Designing a minibinder for a Bacteroides pyogenes response regulator receiver domain

Target sequence: MKKKILLIDDKPAIGKVVSVYLEDKYDLIYLENPLTAIEWLKQGNRPDLIILDLYMPHMPGKAFLKYLKESEPLASVPVVVLSSEEDATERIRLLEEGIADYILKPFDPLELKTRIKKVIE

Starting binder, 94 residues: NSSGKYTDEEIARKLREIVEKYGFEDNPDLMEYLKFIESHFLNGLVNLKVLDILTSDDFYDELRKVLPATEKTEEFVKEFRELLEEVKRGMEAQ

Co-folded model of the target and the binder:
């Protein structure tokens, strides 16, 4: 079975386009709302990787990261963060806190695919 | 991977020109969509599946949500969508 990726991003068209580039290798689940993503995870669904947009209107991405780290089976799921923040201080802090990668928006889908491969394989 | 009338570079430039024509270049959410789309054209990543998404009613409903509810927005949406539909038709004819 294909590895499962959960993408959390508030712009559905970006999620759909990312899905076009990942679908040959991965089973991509897109959820627009981080609260819906929490419900999906609480139902016992387990992705092999989470791609998380850090700045979303319903819930800060940092709060979602805290939820994952405090939820024991989910704490081991690698997280790739997408952010428009160029400040290296935030990137370094998140990497030290244990995220698997930090990708600056706007991103190239082929670069994203390469970085996912390095994390998930 | 453009086909038909325009190169990928020309399409990216035309999309940005439309955004600028309507004065939306100061809107950060719209510019995120534009830069994402431009990057796909400039790297030869646009195919018919991507064009189906970028010409869909759902996509233009997304754009309307980040823009003012005005006739100016409807004119922008029409022009932006028409360019991408022309690109899609050119690619389908291949």
């Amino acid at each position: 079975m294909k590895k499962k990726i959960l993408l959390i991003d508030d712009k559905p068209a970006i999620g759909k386009v990312v899905s076009v580039y990942l679908e040959d290798k991965y089973d991509l689940i897109y959820l627009e709302n981080p609260l819906t993503a929490i419900e999906w995870l609480k139902q016992g669904n387990r992705p092999d990787l989470i791609i998380l947009d850090l700045y979303m209107p319903h819930m800060p991405g940092k709060a979602f990261l805290k939820y994952l780290k405090e939820s024991e089976p989910l704490a081991s799921v690698p997280v790739v963060v997408l952010s428009s923040e160029e400040d290296a201080t935030e990137r370094i802090r998140l990497l030290e806190e244990g995220i698997a990668d930090y990708i600056l928006k706007p991103f190239d889908p082929l670069e994203l695919k390469t970085r996912i491969k390095k994390v998930i394989e | 991977n453009s086909s038909g009338k325009y190169t990928d570079e020309e399409i990216a430039r035309k999309l940005r020109e439309i955004v600028e024509k309507y004065g939306f270049e100061d809107n950060p959410d719209l510019m995120e969509y534009l830069k994402f789309i431009e990057s796909h054209f400039l790297n030869g990543l646009v195919n018919l599946k991507v064009l189906d998404i970028l010409t869909s009613d759902d996509f233009y409903d997304e754009l309307r949500k980040v823009l003012p509810a005005t006739e100016k927005t409807e004119e922008f949406v029409k022009e932006f969508r028409e360019l991408l539909e022309e690109v899609k038709r050119g690619m389908e004819a291949q």

The target site combines a helical surface from P12 to E23, the neighbouring D9, D10, K11 and D53, and the stretch from K105 to L110. The binder meets it with helices 2, 3 and 4 and the loop after helix 2. All structures and effects described here come from prediction rather than measurement and may not reflect real binding.

Every replacement is made in the binder and judged against the current lead, which is initially the starting design.

1. Q: Is the variant with E to R at position 32, F to H at 36 and E to L at 62 predicted to be the better binder? A: No, it is predicted to be far worse, with no reliable placement on the target. In the lead, E32 forms salt bridges with target K11 and K105, F36 rests on target I14, V17 and F107, and E62 hydrogen-bonds to the backbone of target A13. Any of the replacements could be responsible.

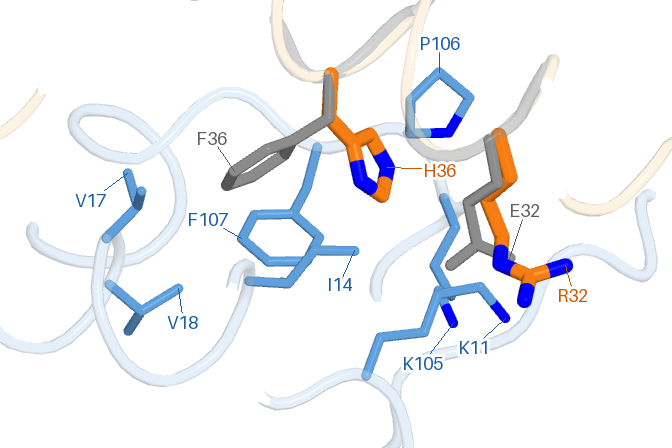
F to H at 36 and E to R at 32, overlaid on the lead's pose near target K11, I14 and F107, with old side chains gray, new ones orange and target residues blue. Here and below, any dashes link polar atoms that lie close in one sampled model; the text goes by what most predictions agree on, which may be fewer bonds.

2. Q: Do E to K at position 32, L to F at 45 and I to M at 53 leave predicted binding unchanged? A: No, it falls steeply, and the pose is uncertain. Lysine at 32 would face two target lysines, a plausible source of repulsion. However, L45 on target Y21, P109 and L110 and I53 on target A13, K16 and V17 are replaced too, so the cause stays open.

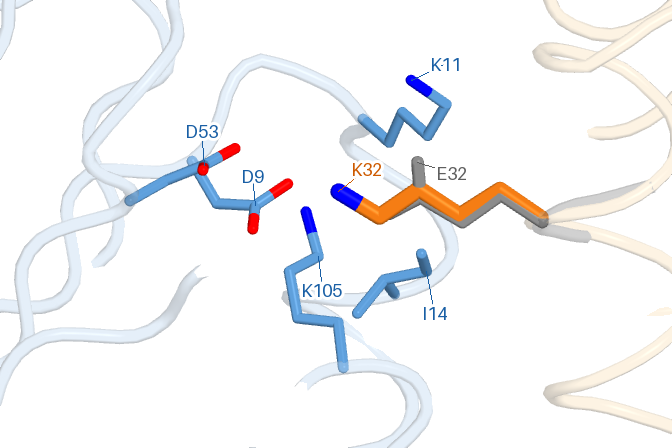
E to K at 32, overlaid on the lead's pose near target K11 and K105.

3. Q: Does the variant with N to D at position 43, I to S at 53 and F to R at 59 gain or lose predicted affinity? A: It loses a great deal, and no dependable pose emerges. N43 only grazes target D108, where aspartate would bring a like charge. Binder I53 and F59 both cover target A13, and polar substitutes probably suit that nonpolar surface poorly. These effects cannot be separated here.

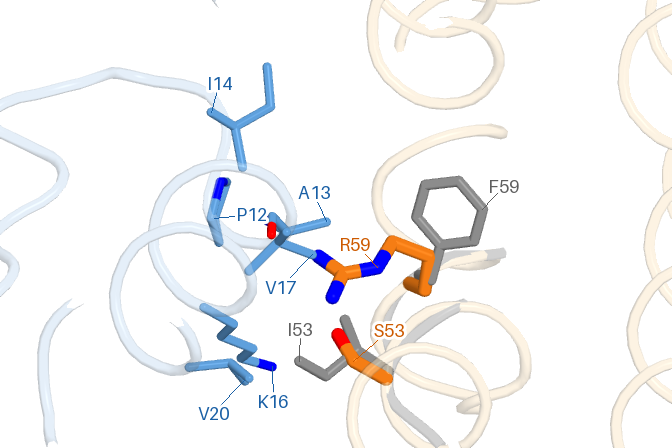
I to S at 53 and F to R at 59, overlaid on the lead's pose near target A13, K16 and V17.

4. Q: Is complex formation predicted to be favoured by Y to D at position 33, F to I at 36 and N to L at 47? A: No, it is strongly disfavoured. D33 turns packing on target K11 into a salt bridge, and binder H40 gains a hydrogen bond to target Y21, while position 47 still only brushes target V20. I36 touches target I14, V18 and P109 but gives up V17 and F107. Losing the aromatic ring may outweigh the new polar contacts, though this is not isolated.

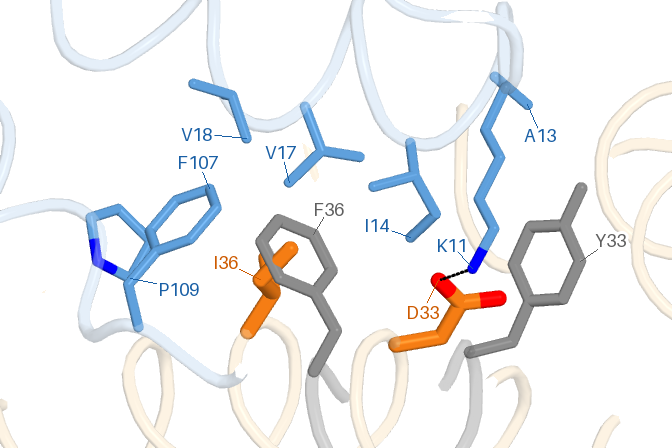
F to I at 36 and Y to D at 33, with target K11, I14, V18 and P109.

5. Q: On the prediction, would you keep or drop the variant with F to W at position 36, H to F at 40 and D to N at 58? A: Either way; expected binding hardly shifts, so the lead stays. W36 retains the phenylalanine's partners, adds target P106 and hydrogen-bonds to the backbone of target F107. F40 covers target V17, Y21 and P109 as histidine does, while N58 gives up the salt bridge to target K16. Gains and losses may cancel.

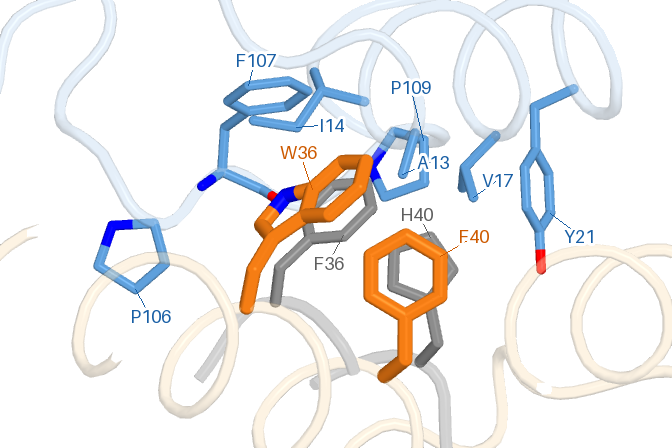
F to W at 36 and H to F at 40, with target V17, Y21, P106 and F107.

6. Q: Does F to K at position 36 leave predicted affinity intact? A: No, it drops sharply, and the binder has no trustworthy pose. This lone replacement puts a flexible, charged chain where a ring lies against target I14, V17 and F107. The inference is that this patch needs a large hydrophobic partner, consistent with the histidine, isoleucine and tryptophan variants.

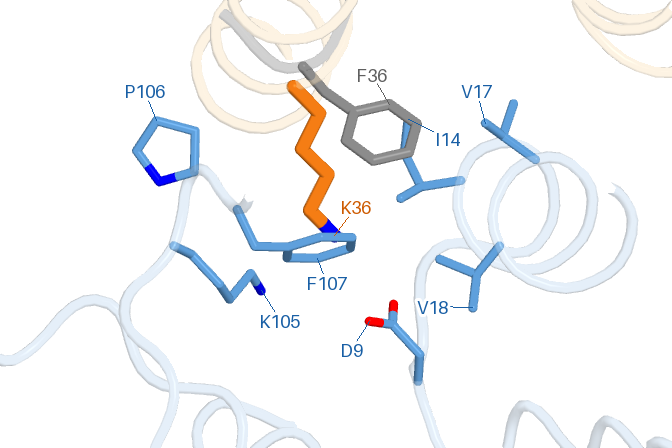
F to K at 36, with target I14, V17 and F107.

7. Q: Is the variant with N to T at position 43, N to Y at 47 and F to K at 59 predicted to bind better? A: No, far worse, and its placement is unresolved. The asparagines make only glancing contact with target D108 and V20, whereas F59 sits on target A13. Putting a charge at 59 is a suspect, as in variant 3, but neither variant tests it alone.

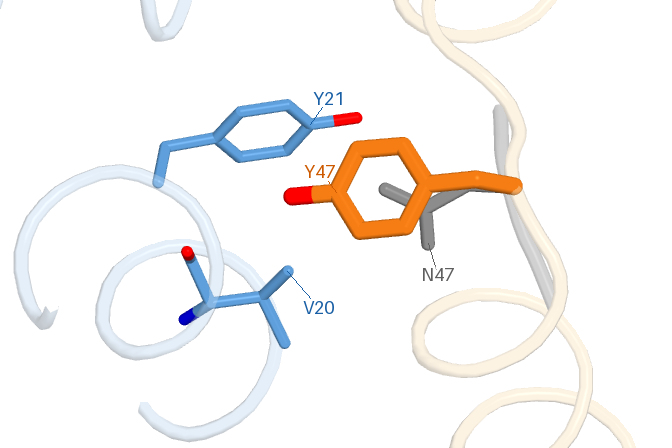
N to Y at 47, overlaid on the lead's pose near target V20 and Y21.

8. Q: Does E to G at position 32 leave predicted binding unchanged? A: No, it goes down. Glycine makes no lasting target contact, so the salt bridges to target K11 and K105 disappear, and binder D29 stops packing on K11. The lost charge pairing probably matters, although glycine may also loosen helix 2.

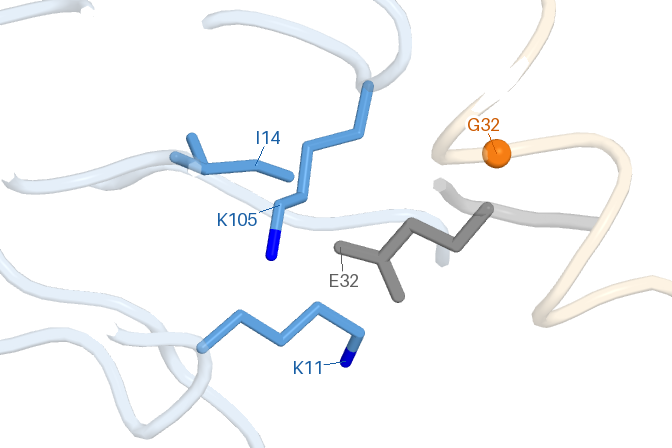
E to G at 32, with target K11, I14 and K105.

9. Q: Does F to Y at position 59 gain or lose predicted affinity? A: It loses affinity. Both rings lie on target A13, and elsewhere binder D29 stops packing on target K11. The added hydroxyl may be awkward in nonpolar surroundings, but the contacts offer no clear explanation.

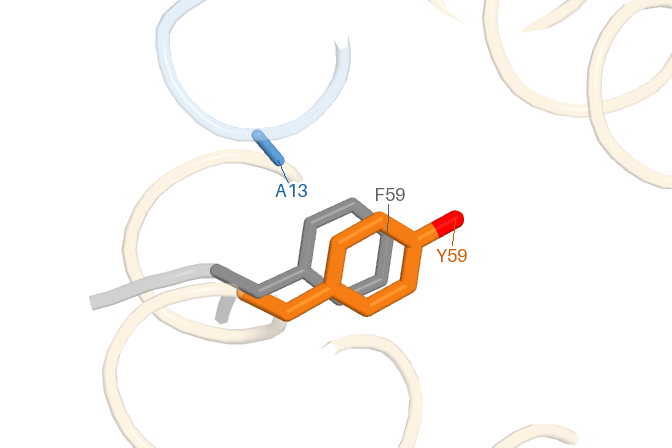
F to Y at 59, with target A13.

10. Q: Is complex formation predicted to be favoured or disfavoured by I to V at position 11? A: Neither; it is essentially unaffected, and the lead stands. This binder position is in helix 1, where neither side chain holds a contact with the target, so trimming one methyl group apparently matters little.

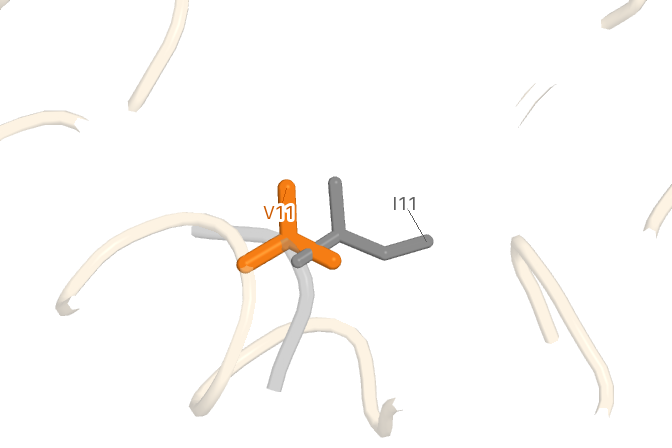
I to V at 11, with no target residue close enough to draw.

11. Q: Would you keep or drop S to T at position 39, going by the prediction? A: Keep it; predicted binding improves, and this variant becomes the current lead. Serine, in helix 2, only skims target F107 and D108, whereas threonine packs against D108. Its extra methyl group probably fills a small gap while preserving the hydroxyl.

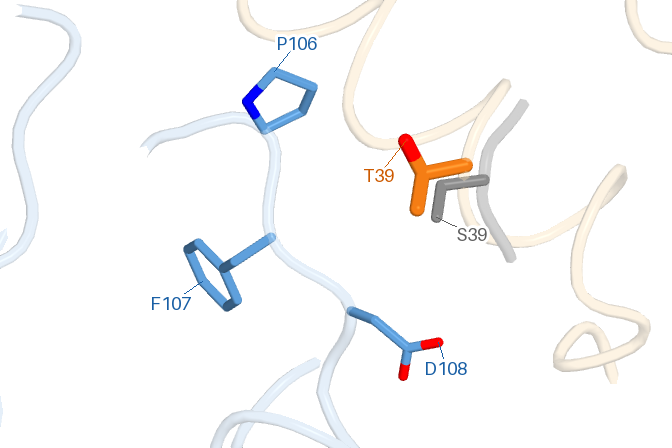
S to T at 39, with target P106, F107 and D108.

12. Q: Does E to K at position 32, on its own, leave predicted affinity intact? A: No, it drops greatly. In the current lead, E32 pairs with target K11 and K105 but also lies near the acidic target D9 and D53. K32 forms salt bridges with target D9, D10 and D53, yet sits close to the like charge of K105. Binder T39 also loses its packing on target D108, and N43 its hydrogen bond to it. Pairing with the lysines seems to matter more than satisfying the aspartates, which fits every replacement at 32.

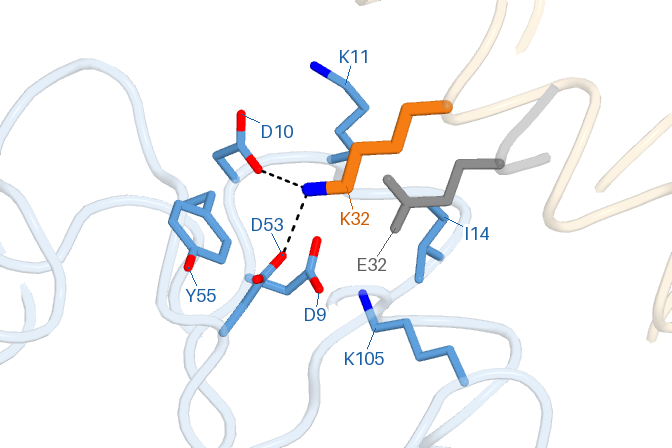
E to K at 32, with target D9, D10, K11, D53 and K105.

13. Q: Is the variant with K to E at position 35, H to L at 40 and K to R at 49 predicted to be the better binder? A: Yes, far better, and all three replacements pass into the current lead. E35 still rests on target P106, and R49 keeps the packing on target V20 and salt bridge to E23. L40 covers target V17 and P109 but no longer Y21. Leucine may suit that nonpolar surface better, and glutamate may suit the nearby target lysines. The contacts change too little to explain the gain, and no single replacement can be credited.

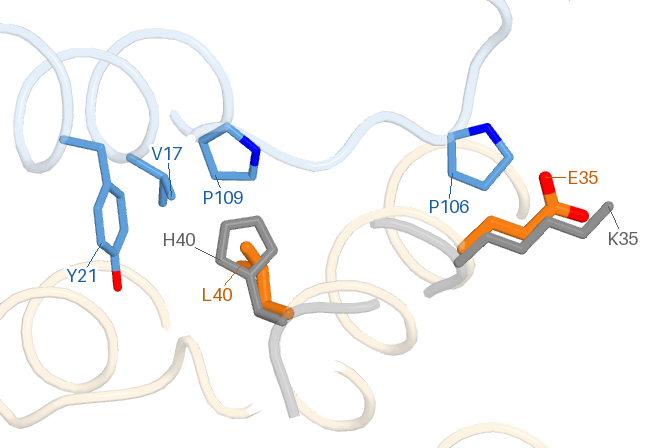
H to L at 40 and K to E at 35, with target V17, Y21, P106 and P109.

14. Q: Do E to N at position 35, F to Y at 59 and E to S at 62 leave predicted binding unchanged? A: No, it declines. N35 and Y59 keep their partners, but the short S62 scarcely reaches target P12 and A13 and loses the hydrogen bond to the A13 backbone. Binder L40 leaves target V17 and binder I53 leaves A13, although Y33 gains target I14. Tyrosine at 59 is already unfavourable alone, so serine need not be the cause.

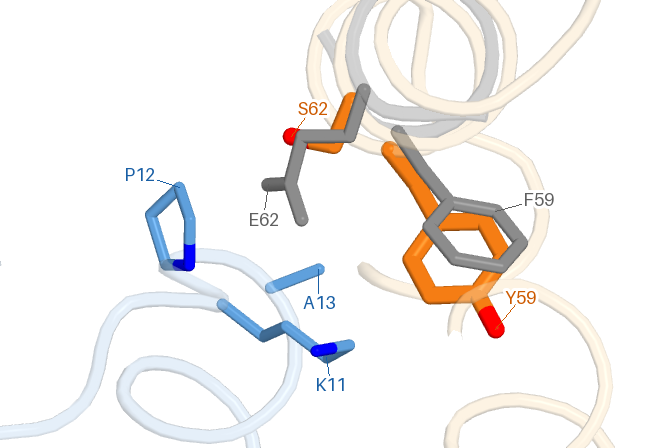
E to S at 62 and F to Y at 59, with target K11, P12 and A13.

15. Q: Does the variant with D to F at position 29, E to Q at 35 and E to K at 62 gain or lose predicted affinity? A: It loses heavily. F29 touches target K11 without the salt bridge, Q35 stays on target P106, and K62 keeps target P12 but loses A13 and its hydrogen bond. Binder N43 releases target D108, while Y33 gains target A13 and I14. Removing three acidic groups and adding a lysine probably suits this lysine-bearing site poorly.

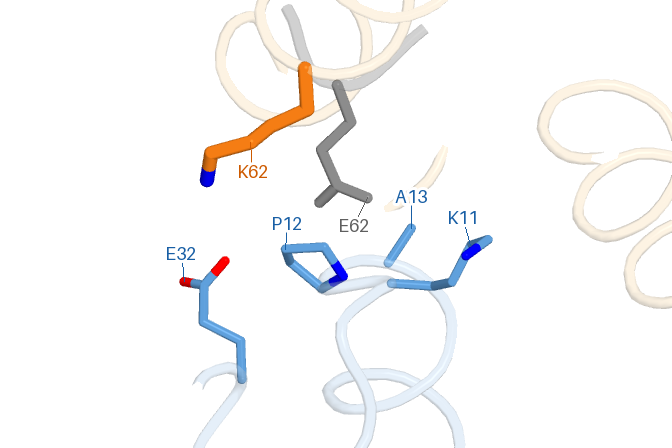
E to K at 62, with target K11, P12 and A13.

16. Q: Is complex formation predicted to be favoured by D to R at position 29, E to H at 35 and L to F at 40? A: No, it is disfavoured. R29 trades the salt bridge to target K11 for one to D10, and binder E32 stops packing on K11. H35 stays on target P106, F40 adds target I14, and binder F36 adds target K105 and P106. The weakened hold on K11 may outweigh the extra packing, though the replacements are not tested separately.

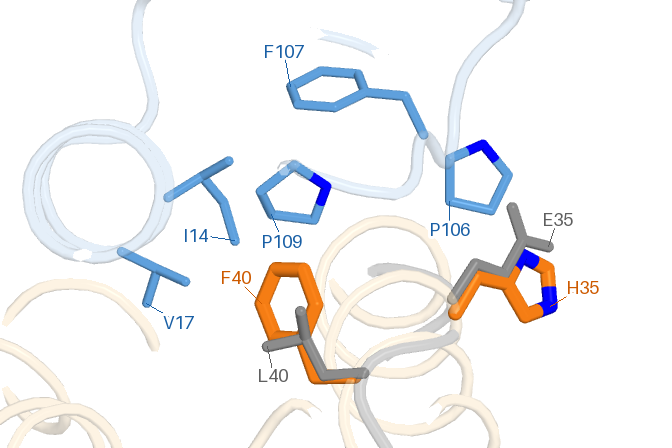
L to F at 40 and E to H at 35, with target I14, V17, P106 and P109.

17. Q: On the prediction, would you keep or drop L to K at position 45? A: Either way; expected binding is about the same, and the lead is retained. In this loop, lysine preserves the backbone hydrogen bond to target Y21 and the packing on Y21 and L110. It exchanges target P109 for a salt bridge with D108, while binder V50 loses Y21. The new charge pair plausibly offsets the lost packing.

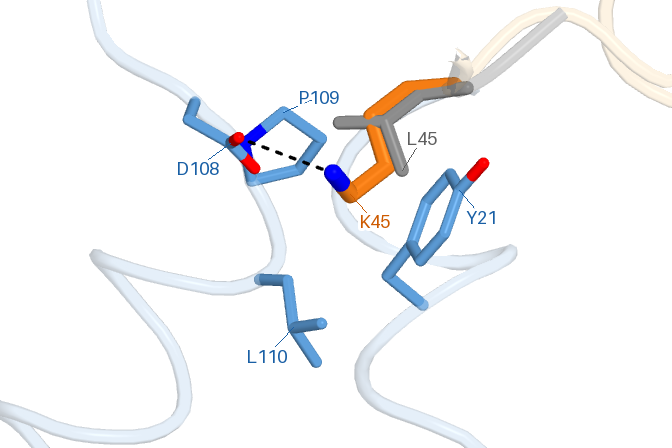
L to K at 45, with target Y21, D108, P109 and L110.

The best design overall is variant 13, carrying K to E at position 35, S to T at 39, H to L at 40 and K to R at 49. It is predicted to bind far better than the start, with a confidently modelled interface.

Final sequence: NSSGKYTDEEIARKLREIVEKYGFEDNPDLMEYLEFIETLFLNGLVNLRVLDILTSDDFYDELRKVLPATEKTEEFVKEFRELLEEVKRGMEAQ

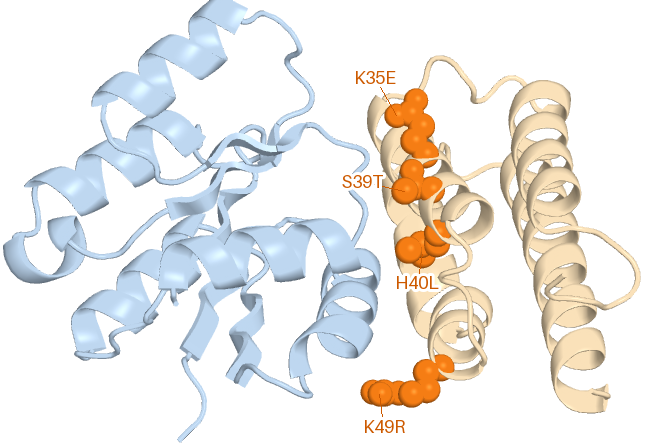
The final complex, with the target pale blue, the binder pale orange and side chains that differ from the start as orange spheres.

The predictions favour a hydrophobic centre bordered by acidic groups. The clearest needs are a large aromatic residue at binder position 36, against target I14, V17 and F107, and glutamate at 32, between target K11 and K105. Threonine at 39 is preferred to serine against target D108, and phenylalanine at 59 to tyrosine against target A13.

Binder E35, L40 and R49 are favoured as a set. Evidence from combined replacements also supports keeping D29 for target K11, I53 on the target helix and E62 for the A13 backbone. Position 45 accepts leucine or lysine, both retaining the backbone bond to target Y21.

The predictions argue against a positive charge at 32 or 36, glycine at 32 and, less certainly, positive charges at 29, 59 and 62. A new salt bridge is no guarantee of better predicted binding, especially when it displaces the pairing with the target's lysines.